Designing a nanobody against a putative Nocardia gamma-glutamylcyclotransferase

Target, possibly one domain of the protein: MDVIGNRPGGRLSRVSAPEHALFVYGTLQFPEVLHQLIGRCPDLAPAELTGWRAAALPRRLYPGLVADARATVRGAVLSGLSAGEWAILDAFEDDEYDLRRVDFDGAKRADPGARAGRSSRYRHEDSDRTENGRYAPGVVWTYVWTADITQRDWCAEEFAAQHLTAFATRCGGWRRTLDPAGCDS

Starting nanobody: QVQLQESGGGLVQPGGSLRLSCAASGRTLSSYDWSWFRQAPGKEREFVAVAFFDLGVTFYADSVQGRFTVSRDDAKNTVYLQMNSLKPEDTAVYYCAIGDVKSPGSPYRYWGQGTQVTVSS

The two are predicted to dock like this:
Amino acid sequence: MDVIGNRPGGRLSRVSAPEHALFVYGTLQFPEVLHQLIGRCPDLAPAELTGWRAAALPRRLYPGLVADARATVRGAVLSGLSAGEWAILDAFEDDEYDLRRVDFDGAKRADPGARAGRSSRYRHEDSDRTENGRYAPGVVWTYVWTADITQRDWCAEEFAAQHLTAFATRCGGWRRTLDPAGCDS
Amino acid sequence: QVQLQESGGGLVQPGGSLRLSCAASGRTLSSYDWSWFRQAPGKEREFVAVAFFDLGVTFYADSVQGRFTVSRDDAKNTVYLQMNSLKPEDTAVYYCAIGDVKSPGSPYRYWGQGTQVTVSS
């Protein structure tokens, strides 16, 4: 049994690892959480997603992304996630999320008119980032909330100040339950 | 495969107090988030409290806020609901439930069989 058991009808059926990226806007945007879940802190390329907002959820400490034509949500893009890493993150996420493809506003990403000179000496991983510091991935997914919300926006700074350390510890505890040698399965 | 056993229910007069217990078999308390629900005759089951002990956060229904307190005893692998200033409208079957640790506030995986609390003079 791998780290994550095979999930019937799983949300990852359309994800192509490592080519597809994940936009994170809630608890997965924190390096402390990522380290606990997947054992490393991938580069978190800052990004904004127009037409969405992160709502505070009833009786939960994490947010839900919902459509809002007048809103913009700040987050980050995670790239280069292995199939195993995708599986761990997806197993962690609430069943009430749906995994959906999203498109980014070109004005909020890499300069679309810039033509870099020939930089053929660099590997593909280096060329995946723009010189402007913005990431411009091909296919990006995000977790969209499908259940009830509150009327409040979720505040990442408040979460970090009040809950992040204990929440990251909980993530590590949960992650250990997936280890084959430790779960008697 | 977790089993929950509630206890401590009974008949009590208005203004009285009662402490419910919920013991889990098989796994330690740190593996789950603990909730209390109740159901009065002819009513839908309603939320009473949920405790995220590792995060230091407890949510209470408005109707019980300030009167009910959730606590735990790690040595006994048991969670408690202390109910003070009981009112006739607190009469219900009380259920313990546990949720998945990964998502604080996720829906509940396991339910106990319930314990009856009756508040009447």

The target site combines two loop stretches, Arg59 to Tyr62 and the acidic Glu93 to Asp95, with helical residues including Phe92, Ala166, Phe167, Arg170 and Trp174. Numbering is sequential along each chain, without an antibody scheme.

At the start, binder Asp33 (CDR1) and Asp54 (CDR2) form salt bridges with target Arg170, while binder Leu55 rests against target Leu61, Ala166, Phe167 and Arg170. The binder's framework meets target Arg59, and its CDR3 reaches target Tyr62, Phe92, Arg170 and Trp174. Every structure and binding outcome here comes from computation, not experiment. Each variant is made from, and compared with, the best design so far, called the working design.

1. Q: Do L55I and V57A strengthen binding to the target? A: No, predicted binding gets weaker. In CDR2, Ile55 keeps leucine's partners and adds target His163, while Ala57 still meets target Leu61. Binder Val50 and Phe52 also gain contacts, so the contacts do not explain the loss.

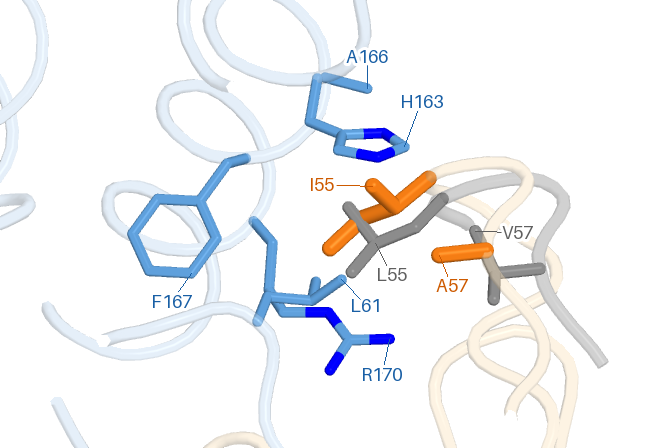
L55I and V57A, with old side chains gray, new ones orange, and target residues including Leu61, His163 and Phe167 blue. These views use one predicted model apiece and draw its polar contacts as dashes; only those that persist from model to model count as bonds in the text.

2. Q: Would D54L and L55R tighten or loosen the grip? A: Loosen it greatly in the model, which finds no reliable pose. Binder position 54 loses the charge that pairs with target Arg170, and Arg55 brings a positive charge to a largely hydrophobic patch beside that arginine. Either could be responsible.

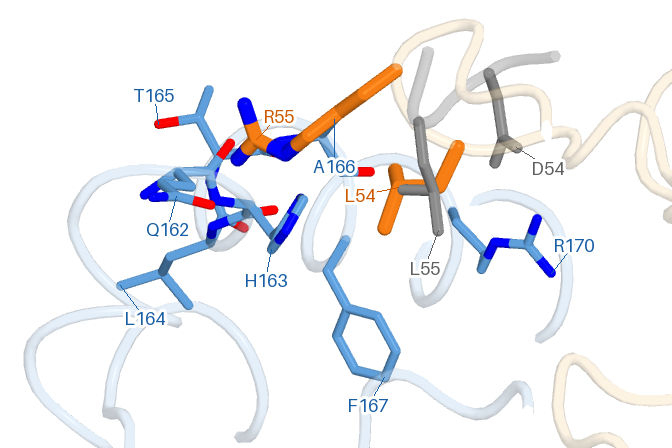
D54L and L55R laid onto the earlier pose, near target Ala166, Phe167 and Arg170.

3. Q: What is the expected affinity change for L55D with Y108F? A: A large decrease, with no dependable binding position. Binder Tyr108 has no lasting contact to lose, so the likelier cause is placing a carboxylate, which is costly to strip of water, against target Leu61 and Phe167.

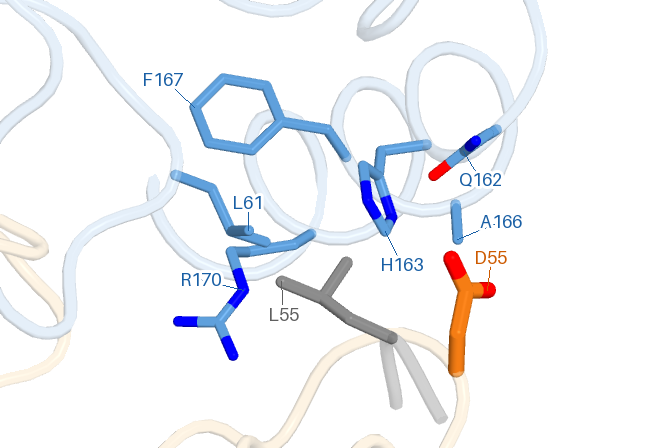
L55D laid onto the earlier pose, near target Leu61, Phe167 and Arg170.

4. Q: Do D54N and G105A strengthen binding? A: No, predicted binding is far weaker, and the pose is uncertain. Asparagine keeps aspartate's shape but cannot form a salt bridge with target Arg170, which suggests the charge matters. Binder Gly105 makes no steady contact, though alanine might restrict CDR3.

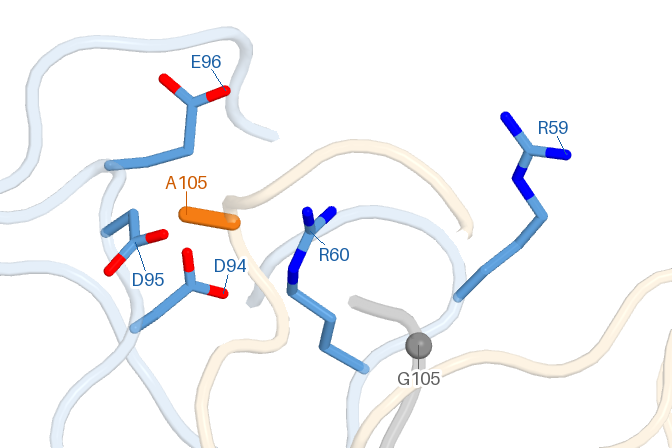
G105A laid onto the earlier pose, near target Arg60, Asp94 and Asp95.

5. Q: Would K102F and S106R tighten or loosen the grip? A: Loosen it, the model predicts. Binder Lys102 lies along target Phe92 and Trp174, whereas phenylalanine meets target Tyr62, Phe167 and Arg170, leaving Trp174 to binder Arg106. Lysine's flexible chain may suit the aromatic pair better.

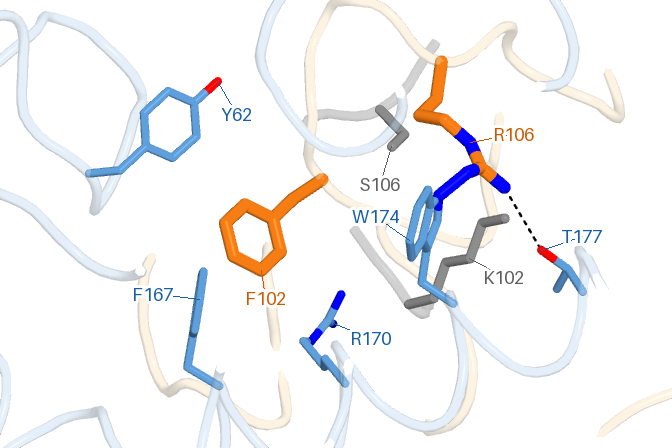
K102F and S106R near target Tyr62, Phe167 and Trp174, with the old binder laid onto the new pose.

6. Q: How is affinity expected to change with D33Y and S106H? A: It falls sharply, and no convincing complex forms. Binder Ser106 has no regular partner, but Asp33 pairs with target Arg170, so trading that acid for a bulky neutral ring is the likelier problem.

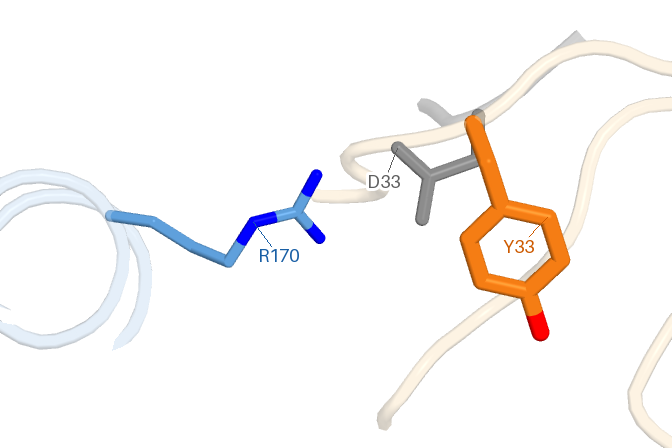
D33Y laid onto the earlier pose, beside target Arg170.

7. Q: Do G105S and Y108V strengthen binding? A: No, predicted binding stays about the same. Neither original CDR3 residue holds the target steadily; Ser105 now only grazes target Asp94, and Val108 still lacks a partner. The starting nanobody remains the working design.

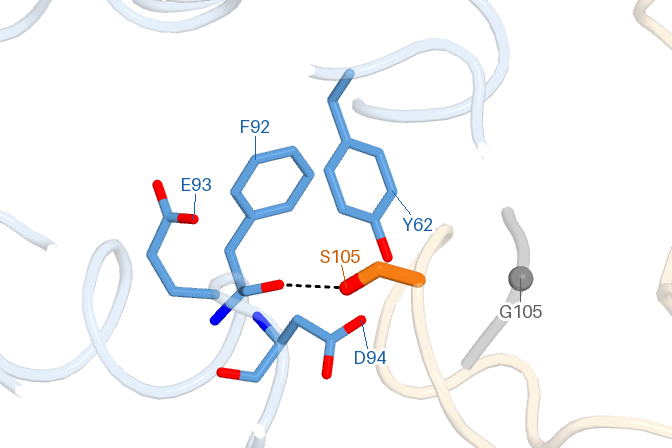
G105S near target Tyr62 and Asp94, with the old binder laid onto the new pose.

8. Q: Would F52Y and Y108F tighten or loosen the grip? A: Tighten it, by prediction. In CDR2, Phe52 only brushes target Arg59 and Arg170, but tyrosine, with its added hydroxyl, hydrogen-bonds to the Arg59 backbone. Binder Pro104 gains a backbone hydrogen bond to target Tyr62, and binder Pro107 meets target Asp95. Binder Phe108 has no steady contact, making F52Y the likelier contributor, though it is not tested alone. Both mutations enter the working design.

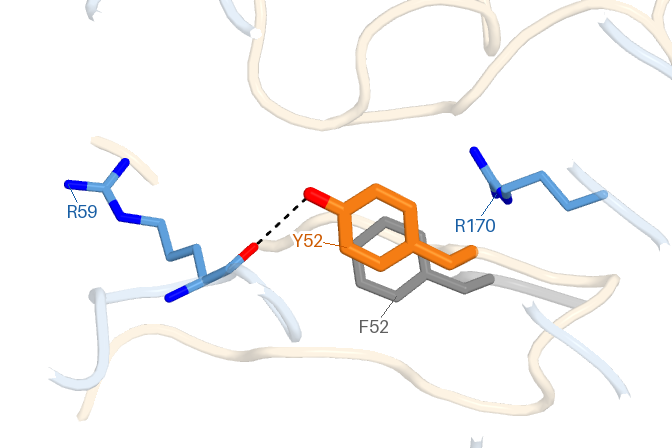
F52Y beside target Arg59 and Arg170.

9. Q: What is the expected affinity change for P104A with S106A? A: An increase. Binder position 104 lets go of target Tyr62 and Arg170, and binder Pro107 leaves target Asp95. In exchange, the backbone of binder Ala106 hydrogen-bonds to Asp95, and binder Lys102 settles against target Phe92. Removing a rigid proline may let CDR3 rearrange. Both mutations are kept.

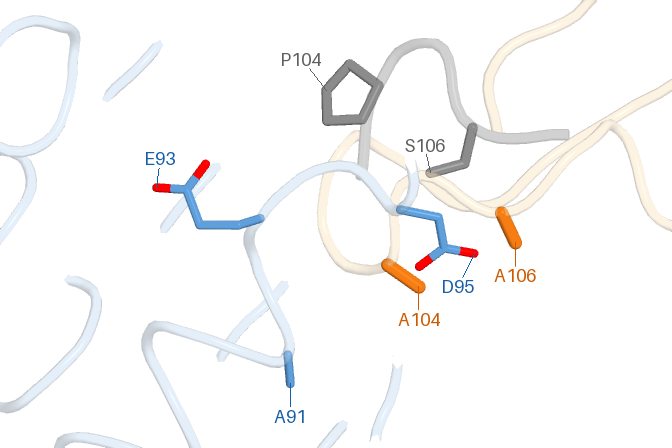
P104A and S106A near target Ala91, Glu93 and Asp95, with the old binder laid onto the new pose.

10. Q: Do D54S and F59Y strengthen binding? A: No, computed binding is much weaker, with no trustworthy pose. Serine gives up a salt bridge to target Arg170, while framework Phe59, which lies against target Arg59 and Arg60, acquires a hydroxyl. The two effects cannot be separated.

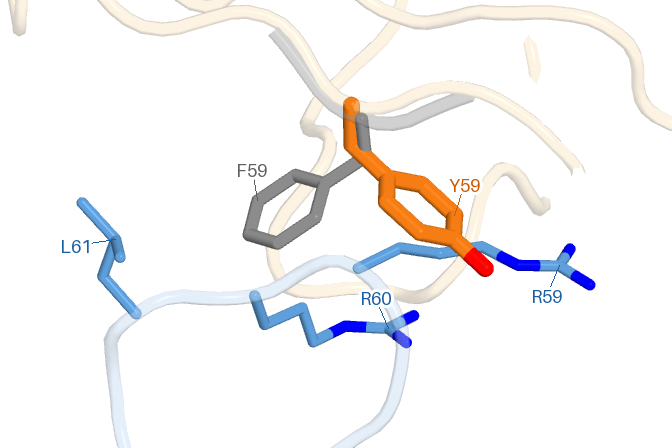
F59Y laid onto the earlier pose, near target Arg59, Arg60 and Leu61.

11. Q: Would D33S and G105N tighten or loosen the grip? A: Loosen it, in the model. Binder Ser33 hardly reaches target Arg170, and binder Asn105 loses glycine's faint contact with target Asp94 and Asp95. A new hydrogen bond and packing between binder Asp100 and target Trp174 apparently fail to repay the lost salt bridge.

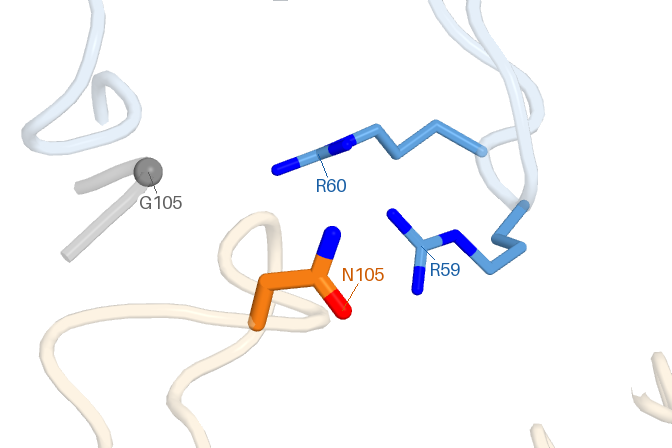
G105N near target Arg59 and Arg60, with the old binder laid onto the new pose.

12. Q: What affinity change is expected from Y52Q and V101W? A: A decrease. Binder Gln52 rests on target Arg170 instead of bonding to the target Arg59 backbone. Binder Trp101 meets Arg170 as valine does, but the pose shifts. Glutamine's shorter reach or tryptophan's bulk could be the cause.

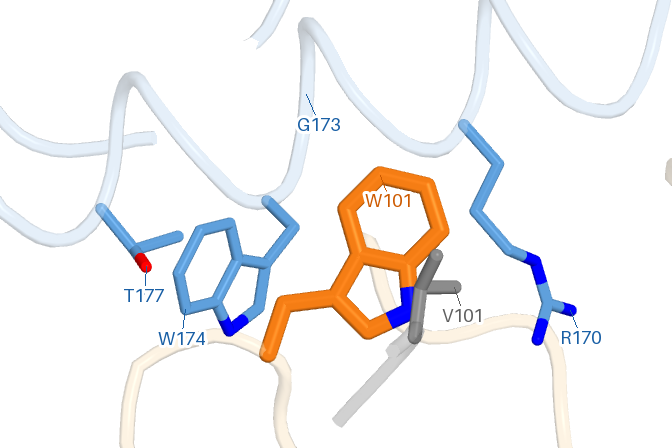
V101W near target Arg170 and Trp174, with the old binder laid onto the new pose.

13. Q: Do D54E and V101H strengthen binding? A: No, predicted binding weakens. Binder Glu54 keeps the charge yet loses the salt bridge, only skimming target Ala166 and Arg170. Binder His101 retains contact with Arg170 and adds a backbone hydrogen bond, which points to glutamate's extra length as the trouble.

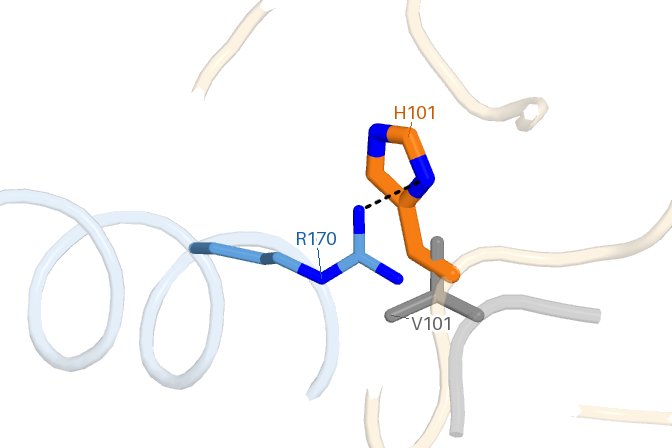
V101H beside target Arg170.

14. Q: Would V57M and F59Y tighten or loosen the grip? A: Loosen it greatly in the model, leaving the pose unresolved. Methionine may crowd target Leu61, where compact binder Val57 sits. F59Y accompanies a large loss for the second time, so its hydroxyl is also suspect, although neither variant isolates it.

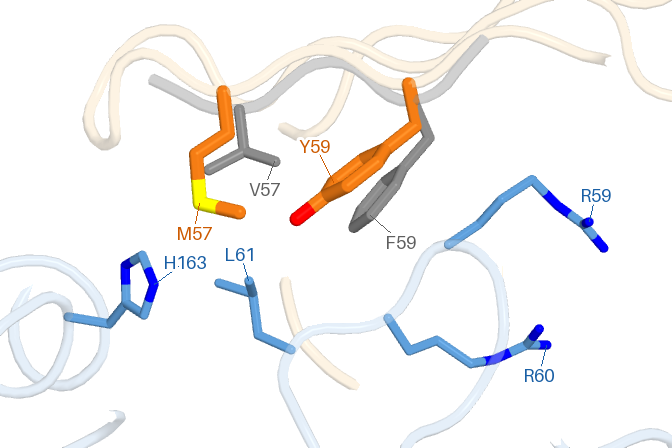
V57M and F59Y near target Arg59, Arg60 and Leu61.

15. Q: What is the expected affinity change for D54N with G105L? A: A large decrease, without a credible pose. Leucine adds bulk where binder Gly105 skirts target Asp94 and Asp95. However, every variant so far that neutralizes binder Asp54 fares this badly, implicating the lost salt bridge to target Arg170.

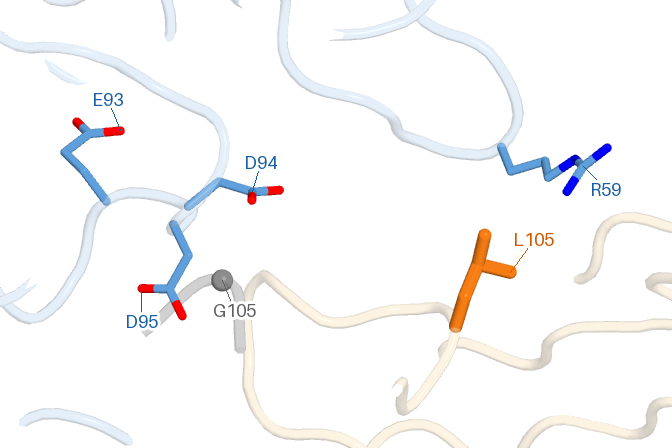
G105L laid onto the earlier pose, near target Glu93, Asp94 and Asp95.

16. Q: Do S103Y and A104M strengthen binding? A: Yes, predicted binding is stronger. Where binder Ser103 meets target Phe92, tyrosine spreads over target Tyr62, Glu93 and Asp94 and hydrogen-bonds to Asp95. Where binder Ala104 scarcely reaches the acidic loop, methionine lies against target Arg60, Leu61 and Tyr62. The larger side chains seem to cover surface the small ones leave unused. Both join the working design.

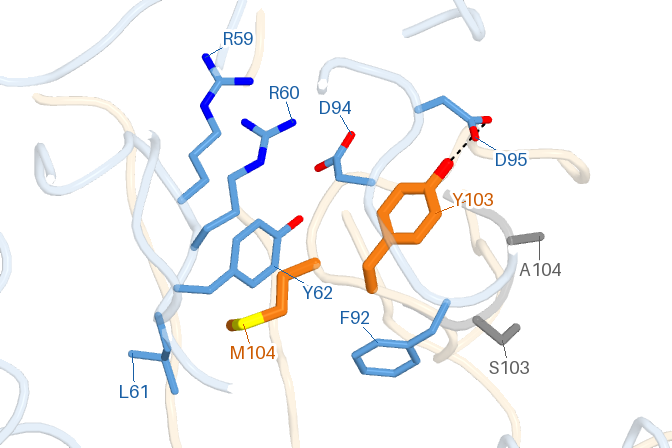
S103Y and A104M near target Arg60, Leu61, Tyr62 and Asp95, with the old binder laid onto the new pose.

17. Q: Would Y52F and M104P tighten or loosen the grip? A: Loosen it markedly, the model predicts. Without the hydroxyl, binder position 52 loses its bond to the target Arg59 backbone. Proline trades methionine's broad packing for a backbone hydrogen bond to target Tyr62, and binder Tyr103 loses its bond to target Asp95. New contact between binder Phe59 and target Leu61 appears too little to compensate.

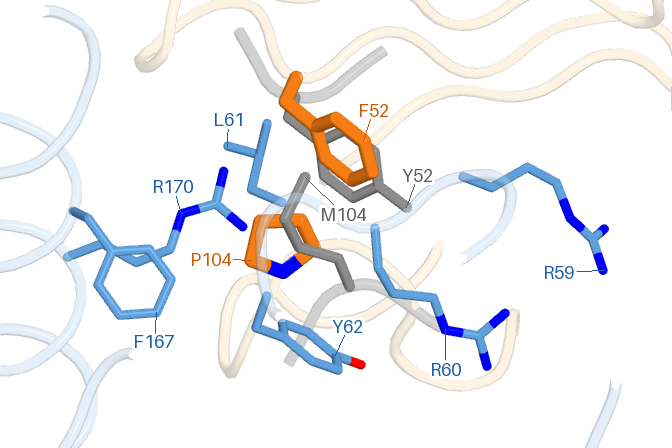
Y52F and M104P near target Arg59, Tyr62 and Arg170.

18. Q: How is affinity expected to change with L55F and F59W? A: It decreases. Both positions keep their partners, with binder Phe55 adding target His163 and binder Trp59 adding target Leu61. Yet binder Val57 loses Leu61, and binder Tyr103 loses target Tyr62 and Glu93. The larger side chains may displace useful contacts elsewhere.

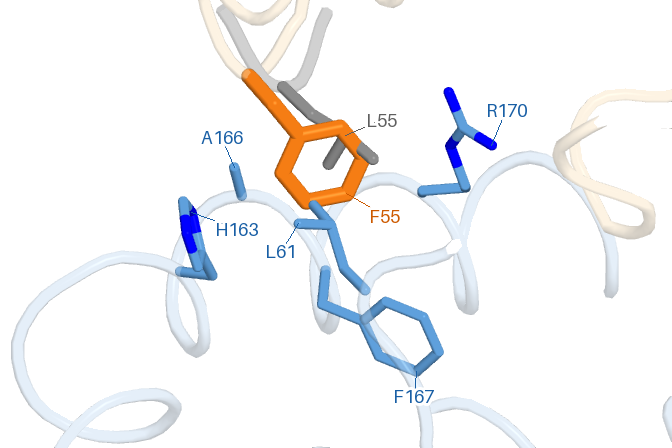
L55F near target Leu61, His163 and Phe167.

The best design overall is variant 16, which carries F52Y, S103Y, P104M, S106A and Y108F and is predicted to bind far better than the start.

Final sequence: QVQLQESGGGLVQPGGSLRLSCAASGRTLSSYDWSWFRQAPGKEREFVAVAYFDLGVTFYADSVQGRFTVSRDDAKNTVYLQMNSLKPEDTAVYYCAIGDVKYMGAPFRYWGQGTQVTVSS

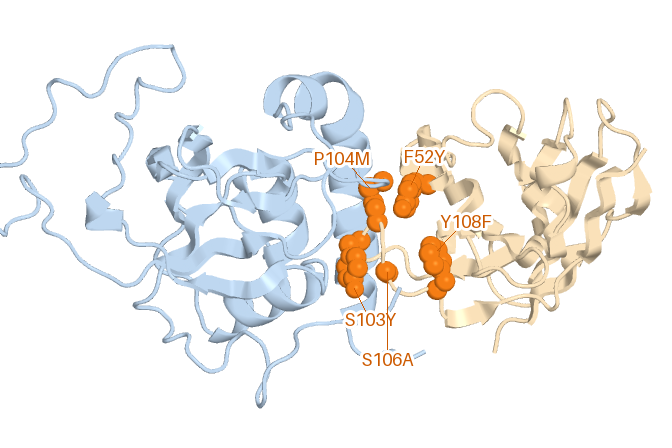
The final complex, with the target pale blue, the binder pale orange and side chains that differ from the start as orange spheres.

Because the mutations come in pairs, lessons about single positions are inferences. The predictions favor aspartates at binder positions 33 and 54, both paired with target Arg170, which the backbone of binder Val101 also holds. They favor moderately sized hydrophobic residues, binder Leu55 and Val57, around target Leu61. Target Arg59 is best met by a tyrosine at binder position 52 bonding to its backbone, with framework Phe47 and Phe59 packed alongside.

In CDR3, the predictions favor Lys102 along target Phe92 and Trp174, a hydrogen-bonding aromatic at 103 facing the acidic loop, and a long, flexible hydrophobic residue at 104 against target Arg60 to Tyr62. Binder positions 105 and 108 contribute little direct contact. The changes to avoid, by these predictions, are neutralizing either aspartate, lengthening Asp54, putting charge or extra bulk at 55, enlarging Phe59, replacing Tyr52 and returning proline to 104.